Client: The target is a fungal protein from Agaricales, with a domain of the Ser-Thr-rich GPI-anchored membrane family. My binder is an antibody Fv.

Target: MKFFATLLASSFTVATVAAQFGSALVINTPARLVEGQSALLTWSGGVAPYELSVQAGNAPGKTLEDLGKQDGTSFTWQVDIAAGTSVEFEVVDSAGSVAQSAAVTIQ

Starting Fv: VH: EVQLVESGGGLVQPGGSLRLSCATSGFLLDFFSMSWVRQPPGKALEWLGFIKYEASGETTEYSASVKGRFSISRDNSQSILYLQMNTLRAEDSATYYCARALGNSGIFKYWGQGTSVTVSS VL: DIVMTQSPSSLAVSAGEKVTMSCKSSQSLFDSSSGKNLLAWYQQKPGQSPKLLIYWASTRSSGVPDRFTGSGSGTDFTLTINGVQAEDLAVYYCKQSYNLYTFGGGTKLELK

Predicted starting complex, target first:
């Protein structure tokens, strides 16, 4: 009896945590990034406003550039990081959900 | 947000030295090339020198007007860019700006507000 | 050294008029490896820091109004303001980045 109630509470807590990491917030990986050209960054889901940043590829938490607060779900980024750099994009919504793109090497 | 803030300007005598600082935020300094630019009162902008991003070897180059007297360095861990100015002359009186280059280029998208240097006897 | 020459040194126009200013370099700014002309335009309003307008001769920086147009190649470059507004009062500088960096002398824009 007590073990069943504990397991159910644990299962509920796991499901609540999974829902909290925003299966709805997704940021798209740009197909190509070229130094000095503009790239359209797009994402969906989550709760506006968002915080957008450029992260080092394969180095989670290493923010190369802060792109700031975003009210919408797209941003035109003037690629100002040098060619040869691996980057990925991170968006954080106002509820604390986090999404990251795959890494892309700037050409 | 990207920010650049210059400091360390002031009055200095001819032949003296001064070190300017550029505090940076909103980006990792070692991934970006930086320049110093000055502007004497009522005159044109003059590029002084650059320091390239770390992966390119952090090489420096200077304009002929300051080469041998000025040097650029940075402390990436503190996010500070420096301009060391030696053997100052009256002609060096200007507002000094730091600027962040776009990639490996000479395109300056972000600029500080400037710091004033006056060299007078 | 590459010499950058801007003309005229100053001009005055009425709001809504078209303005054209020239920037000429002592040698070609065309970089064959990138396929770009390494020429940028900066705007400096009174009491303010410079602001990037145009790079690669004709590419507008983000947030720059469509009335600003850069053109030209090689040694001859033009900045055009189509329908000047009061907020465009500034000095405009061209800069080469082909061999080190050199600013032009500037063109001061005044409104009548």
């Amino acid at each position: 009896m007590k073990f069943f109630a504990t397991l159910l509470a644990s299962s509920f807590t796991v499901a609540t945590v999974a829902a909290q990491f925003g299966s709805a917030l997704v940021i798209n990986t740009p197909a190509r990034l070229v130094e000095g050209q503009s790239a359209l960054l797009t994402w969906s889901g989550g709760v506006a406003p968002y915080e957008l940043s450029v992260q080092a590829g394969n180095a989670p938490g290493k923010t190369l550039e802060d792109l700031g607060k975003q009210d919408g779900t797209s941003f035109t980024w003037q690629v100002d990081i040098a060619a040869g750099t691996s980057v990925e994009f991170e968006v954080v919504d106002s509820a604390g959900s986090v999404a990251q793109s795959a890494a892309v090497t700037i050409q | 947000e990207v920010q650049l803030v210059e400091s360390g300007g002031g009055l200095v005598q001819p032949g003296g030295s001064l070190r300017l600082s550029c505090a940076t935020s909103g980006f990792l300094l070692d991934f970006f090339s930086m320049s110093w630019v000055r502007q004497p009162p009522g005159k044109a902008l003059e590029w002084l020198g650059f320091i390239k991003y770390e992966a390119s070897g952090e090489t420096t180059e200077y304009s002929a007007s300051v080469k041998g007297r000025f040097s650029i360095s940075r402390d990436n861990s503190q996010s500070i860019l420096y301009l060391q100015m030696n053997t100052l002359r009256a002609e060096d009186s200007a507002t000094y700006y730091c600027a962040r280059a776009l990639g490996n280029s000479g395109i300056f998208k972000y600029w500080g507000q400037g710091t004033s240097v006056t060299v007078s006897s | 050294d590459i010499v950058m020459t801007q003309s005229p040194s100053s001009l005055a126009v009425s709001a809504g008029e078209k303005v054209t200013m020239s920037c000429k370099s002592s040698q070609s700014l065309f970089d064959s490896s990138s396929g770009k002309n390494l020429l940028a335009w900066y705007q400096q309003k009174p009491g303010q820091s410079p602001k990037l307008l145009i790079y690669w001769a004709s590419t507008r920086s983000s947030g720059v109004p469509d009335r600003f147009t850069g053109s030209g190649s090689g040694t001859d470059f033009t900045l055009t303001i189509n329908g000047v507004q009061a907020e465009d009062l500034a000095v405009y500088y061209c800069k080469q980045s082909y061999n080190l960096y050199t600013f032009g002398g500037g063109t001061k824009l005044e409104l009548k």

Where is the site?

Consultant: It spans strands and loops around target Glu35 to Ser38, Lys62 to Gly68 and Thr76 to Thr85. Numbering runs sequentially along each chain. All structures and binding effects here are computed, with none tested experimentally. Each variant is compared with the template, the best design so far.

Client: Would arginine in place of heavy-chain Gly26, whose backbone hydrogen-bonds to target Asp66, be preferred over the template?

Consultant: Yes, it is predicted to bind better and becomes the template. Arginine keeps that bond and adds packing and a salt bridge with Asp66, although heavy-chain Glu1 loses its bond there. The added side-chain contact probably helps.

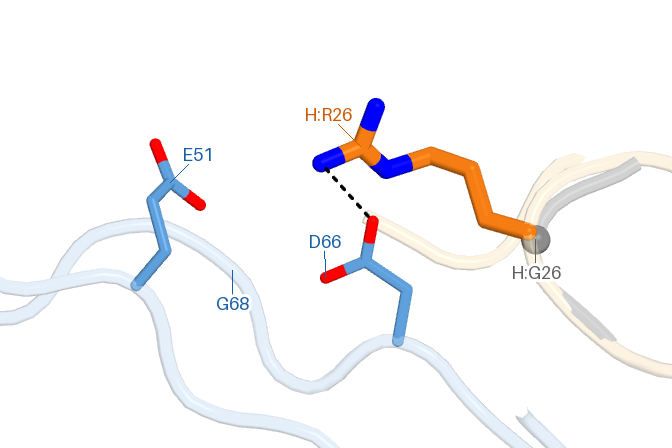
Arginine (orange) replaces heavy-chain Gly26 (gray), with target Glu51, Asp66 and Gly68 in blue. These views use one predicted model apiece and draw its polar contacts as dashes; the description keeps to bonds found in a majority of the models.

Client: What's the verdict on glutamate in place of light-chain Ser61, which grazes target Gln78?

Consultant: Unfavorable: much weaker predicted binding, with no reliable placement on the target. Negative charge may suit this acidic site poorly.

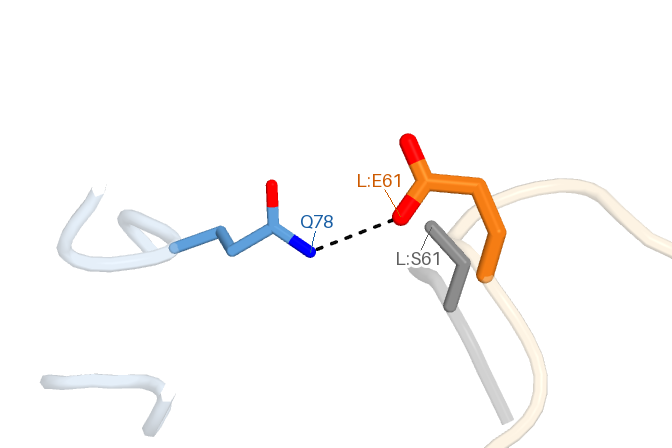
Glutamate replaces light-chain Ser61 near target Gln78.

Client: Heavy-chain Arg26 packs and pairs with target Asp66. Does tyrosine in its place bind less or more avidly?

Consultant: About equally, by prediction, so arginine stays. Tyrosine loses the salt bridge but keeps the backbone bond and packing, suggesting that charge is dispensable.

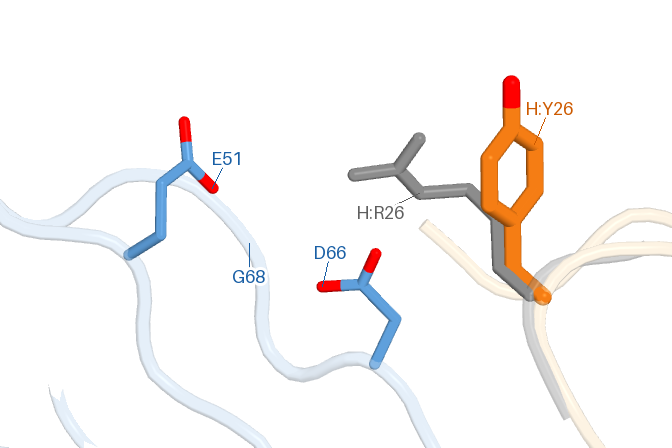
Tyrosine replaces heavy-chain Arg26, with target Glu51, Asp66 and Gly68.

Client: What happens to affinity with tryptophan in place of heavy-chain Phe32, which rests against target Glu65, Asp80 and Ile81?

Consultant: Predicted affinity falls sharply, and the pose becomes uncertain. The larger ring may not fit.

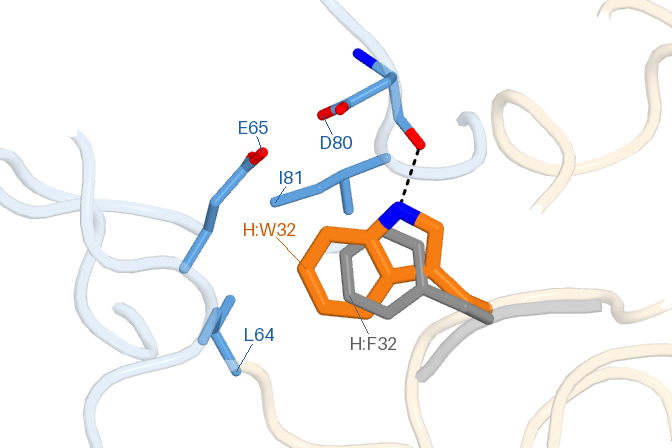
Tryptophan replaces heavy-chain Phe32, with target Leu64, Glu65, Asp80 and Ile81.

Client: Heavy-chain Asn104 hydrogen-bonds through its backbone to target Glu35. Rate arginine in its place: helps, hurts or neutral?

Consultant: It hurts predicted binding greatly. The backbone bond survives, so the contacts don't explain the loss.

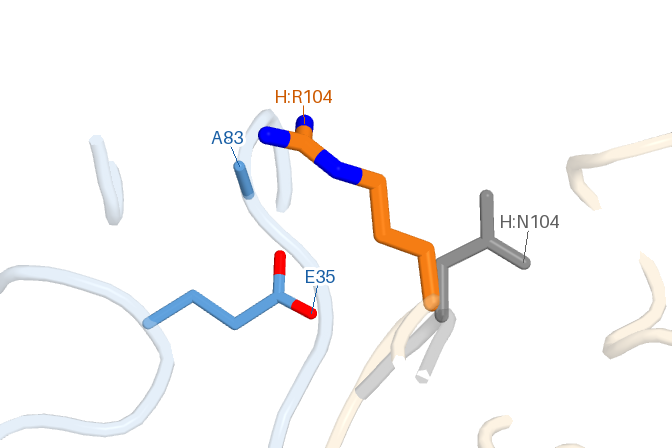
Arginine replaces heavy-chain Asn104, with target Glu35 and Ala83.

Client: Would glutamine in place of that same Asn104 be preferred?

Consultant: No, the template is predicted to bind better. The bond to target Glu35 again persists. Perhaps this loop position disfavors longer side chains.

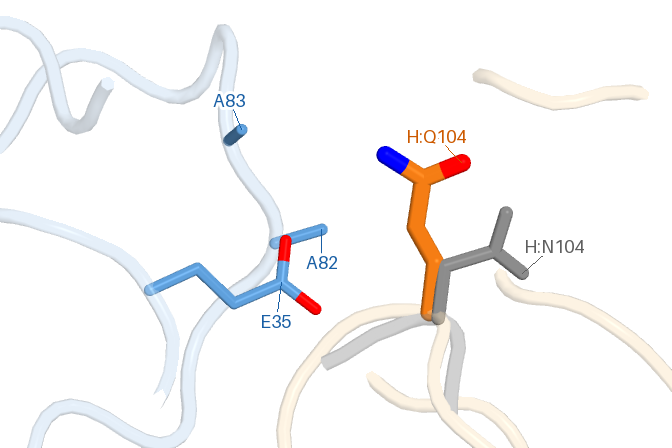
Glutamine replaces heavy-chain Asn104, with target Glu35, Ala82 and Ala83.

Client: What's the verdict on valines in place of heavy-chain Leu28 and Leu102? The first lies along target Lys62, Thr63 and Leu64, bonding to Leu64's backbone; the second contacts target Gln78 and Asp80.

Consultant: Unfavorable: far weaker computed binding and no dependable pose. Valine may lack the reach, but neither replacement can be blamed alone.

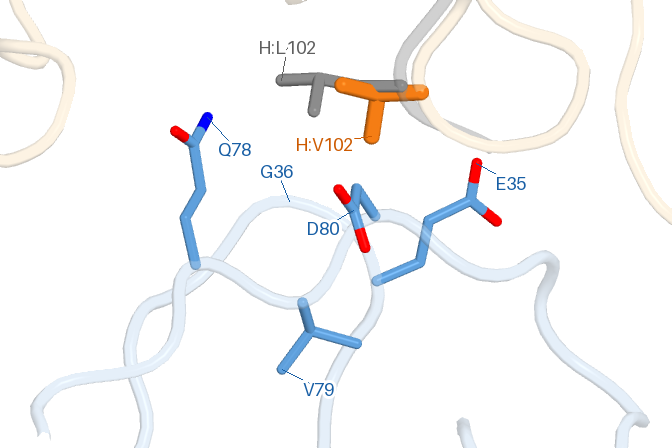
Valine replaces heavy-chain Leu102, with target Gln78, Val79 and Asp80.

Client: Take alanine in place of that Leu28, plus isoleucine in place of heavy-chain Phe27, which only brushes target Leu64 and Glu65. Less or more avid?

Consultant: Much less avid in the prediction, with the docking unresolved. Lost leucine packing is a plausible cause, though isoleucine could also contribute.

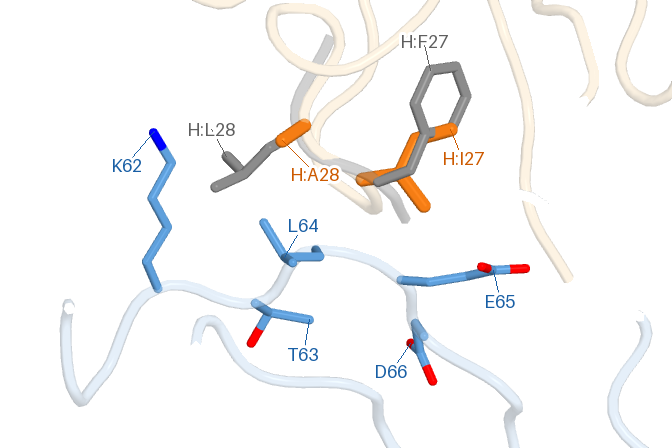
Isoleucine and alanine replace heavy-chain Phe27 and Leu28, beside target Lys62 through Asp66.

Client: What happens to affinity with glutamate in place of heavy-chain Phe31, which covers target Lys62, Leu64 and Thr85?

Consultant: Expected affinity drops steeply, and no convincing complex emerges. Despite the nearby lysine, a carboxylate probably cannot substitute for the ring's nonpolar surface.

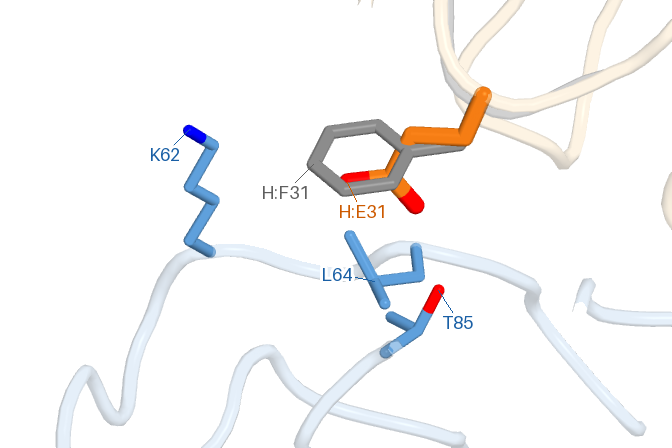
Glutamate replaces heavy-chain Phe31, overlaid on the earlier pose with target Lys62, Leu64 and Thr85.

Client: Rate glycine in place of heavy-chain Arg26, the partner of target Asp66, together with aspartate in place of light-chain Ser61, at the edge of target Gln78.

Consultant: The pair hurts predicted binding badly and leaves the pose in doubt. Glycine undoes the earlier gain, while aspartate may repeat glutamate's charge problem; their shares are unknown.

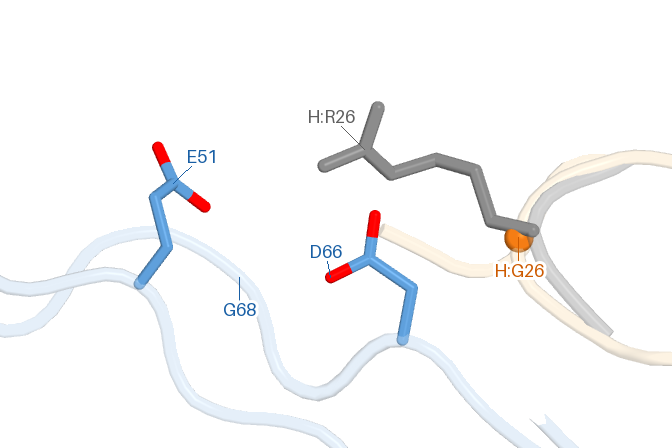
Glycine replaces heavy-chain Arg26, with target Glu51, Asp66 and Gly68.

Client: Would tyrosine in place of heavy-chain Phe31, over target Lys62, Leu64 and Thr85, be preferred?

Consultant: Yes, it binds better in the model and becomes the template. It retains that packing and adds a hydrogen bond to Lys62, probably through its hydroxyl, which would explain the gain.

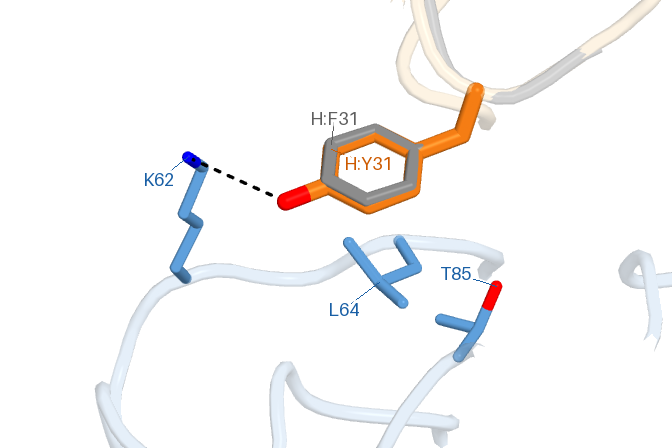
Tyrosine replaces heavy-chain Phe31, with target Lys62, Leu64 and Thr85.

Client: What's the verdict on tyrosine in place of heavy-chain Phe27, with glycine in place of heavy-chain Phe32? The former skims target Leu64 and Glu65; the latter presses against Glu65 and Ile81.

Consultant: Unfavorable: much weaker predicted binding, without a trustworthy pose. Removing the Phe32 ring may leave a cavity, though the replacements are not separated.

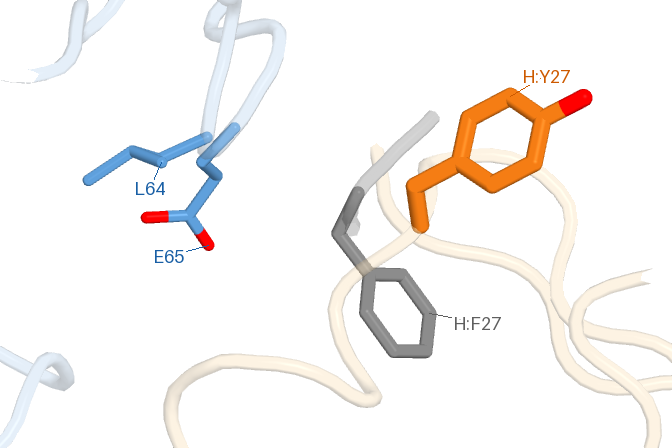
Tyrosine replaces heavy-chain Phe27, overlaid on the earlier pose with target Leu64 and Glu65.

Client: With asparagine in place of heavy-chain Leu28, which lines target Lys62 to Leu64, is binding less or more avid?

Consultant: Far less avid, as modeled. The backbone bond and packing with Leu64 remain, and heavy-chain Phe27 gains contact with target Glu65, but packing on Lys62 and Thr63 disappears. Leucine's nonpolar reach seems important.

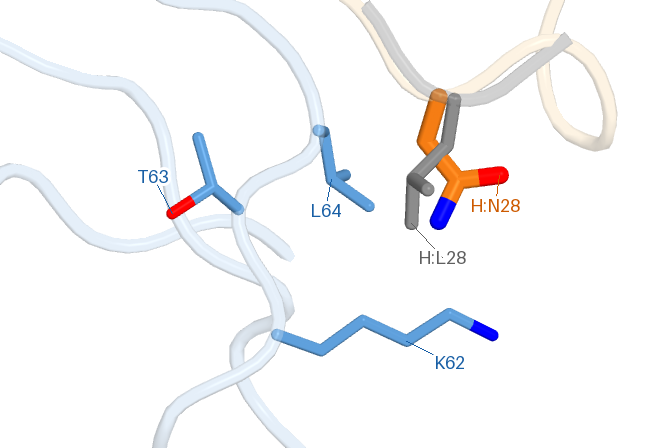
Asparagine replaces heavy-chain Leu28, with target Lys62, Thr63 and Leu64.

Client: What happens to affinity with glutamine in place of heavy-chain Gly103, which bonds backbone to backbone with target Asp80?

Consultant: Computed affinity falls a long way, and the placement is unsettled. This close approach may leave no room for a side chain.

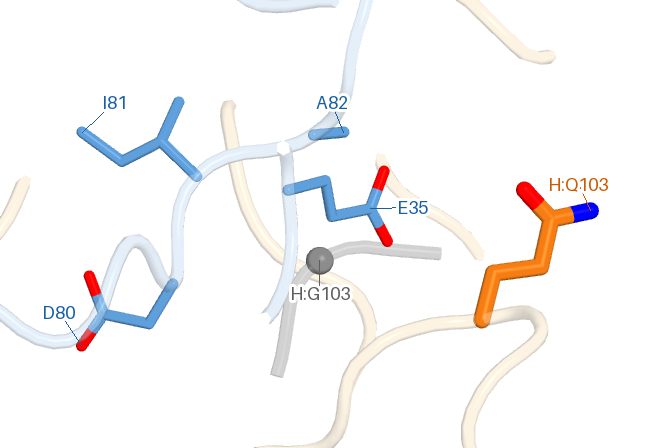
Glutamine replaces heavy-chain Gly103, overlaid on the earlier pose with target Glu35, Asp80, Ile81 and Ala82.

Client: Rate leucine in place of heavy-chain Lys109, plus glutamine in place of light-chain Ser62. The lysine packs and hydrogen-bonds with target Gln78, which the serine hardly reaches.

Consultant: Together they help predicted binding greatly, and both enter the template. Leucine gives up the hydrogen bond but packs against target Gln78 and Asp80. Glutamine hydrogen-bonds to target Ser38 and the Thr76 backbone, and contacts Thr76 and Gln78. Light-chain Tyr55 loses its packing on Gln78. The broader interface probably helps, but neither replacement earns sole credit.

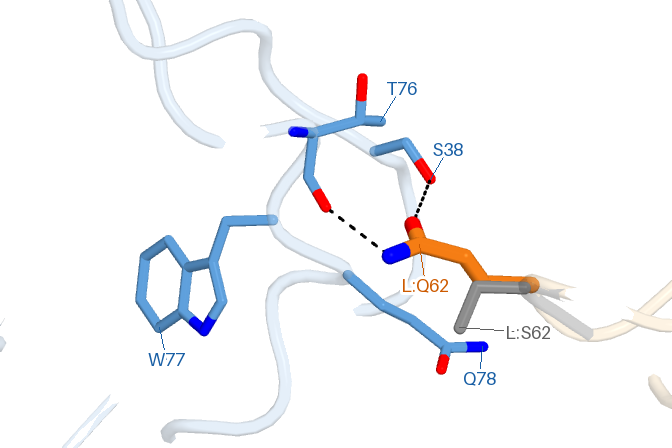
Glutamine replaces light-chain Ser62, with target Ser38, Thr76, Trp77 and Gln78.

Client: Would leucine in place of light-chain Ser61, now hydrogen-bonded to target Gln78, be preferred?

Consultant: No; neither is predicted to bind better, so serine stays. Leucine packs against Gln78 instead, while heavy-chain Leu109 and light-chain Gln62 stop doing so, perhaps an even trade. Its tolerance suggests that glutamate's problem is charge more than size.

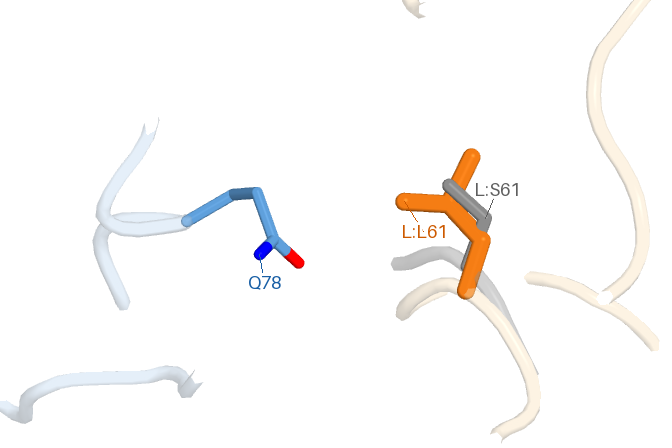
Leucine replaces light-chain Ser61 near target Gln78.

Client: What's the verdict on asparagine in place of heavy-chain Arg26, which packs and forms a salt bridge with target Asp66?

Consultant: Unfavorable: weaker predicted binding. Only the backbone bond remains there. Heavy-chain Phe32 also loses contact with target Asp80, and light-chain Gln62 swaps its bond to target Ser38 for one to the Gln78 backbone. Like glycine, asparagine seems too small to supply the packing that arginine and tyrosine offer.

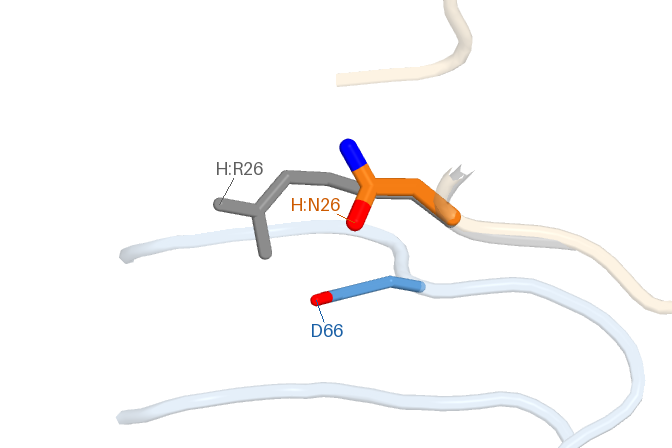
Asparagine replaces heavy-chain Arg26 near target Asp66.

Client: Which design comes out best?

Consultant: The one with heavy-chain Arg26, Tyr31 and Leu109 and light-chain Gln62. It is predicted to bind far better than the start, with a confidently modeled interface.

Final Fv: VH: EVQLVESGGGLVQPGGSLRLSCATSRFLLDYFSMSWVRQPPGKALEWLGFIKYEASGETTEYSASVKGRFSISRDNSQSILYLQMNTLRAEDSATYYCARALGNSGIFLYWGQGTSVTVSS VL: DIVMTQSPSSLAVSAGEKVTMSCKSSQSLFDSSSGKNLLAWYQQKPGQSPKLLIYWASTRSQGVPDRFTGSGSGTDFTLTINGVQAEDLAVYYCKQSYNLYTFGGGTKLELK

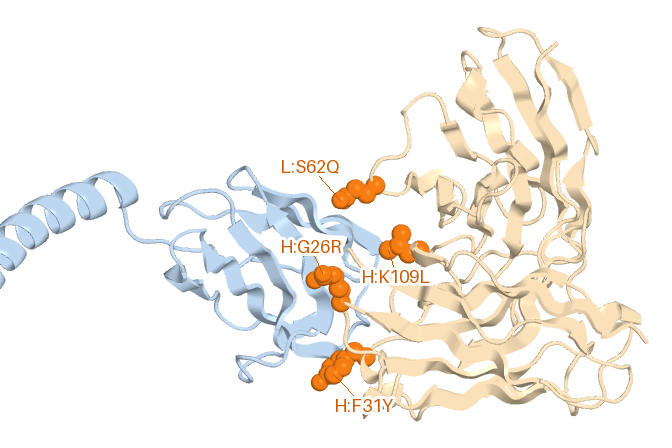
The final complex shows the target in pale blue, the binder in pale orange and the changed side chains as orange spheres.

Client: What does this target want from a binder?

Consultant: Along target Lys62 to Asp66, the predictions favor heavy-chain side chains that pack well: arginine or tyrosine at 26, leucine at 28, tyrosine at 31 and phenylalanine at 32. Near target Asp80 and Glu35, they favor keeping heavy-chain Gly103 and Asn104. Around target Gln78, they favor heavy-chain Leu109 paired with light-chain Gln62, and serine or leucine at light-chain 61.

Heavy-chain Arg100 also forms salt bridges with target Glu65 and Asp80, while heavy-chain Tyr53 and Leu102 and light-chain Tyr55 and Trp56 add contacts, though none is varied alone.

The predictions disfavor acidic side chains at heavy-chain 31 and light-chain 61, small ones at heavy-chain 26 and 28, and extra bulk at heavy-chain 32, 103 and 104.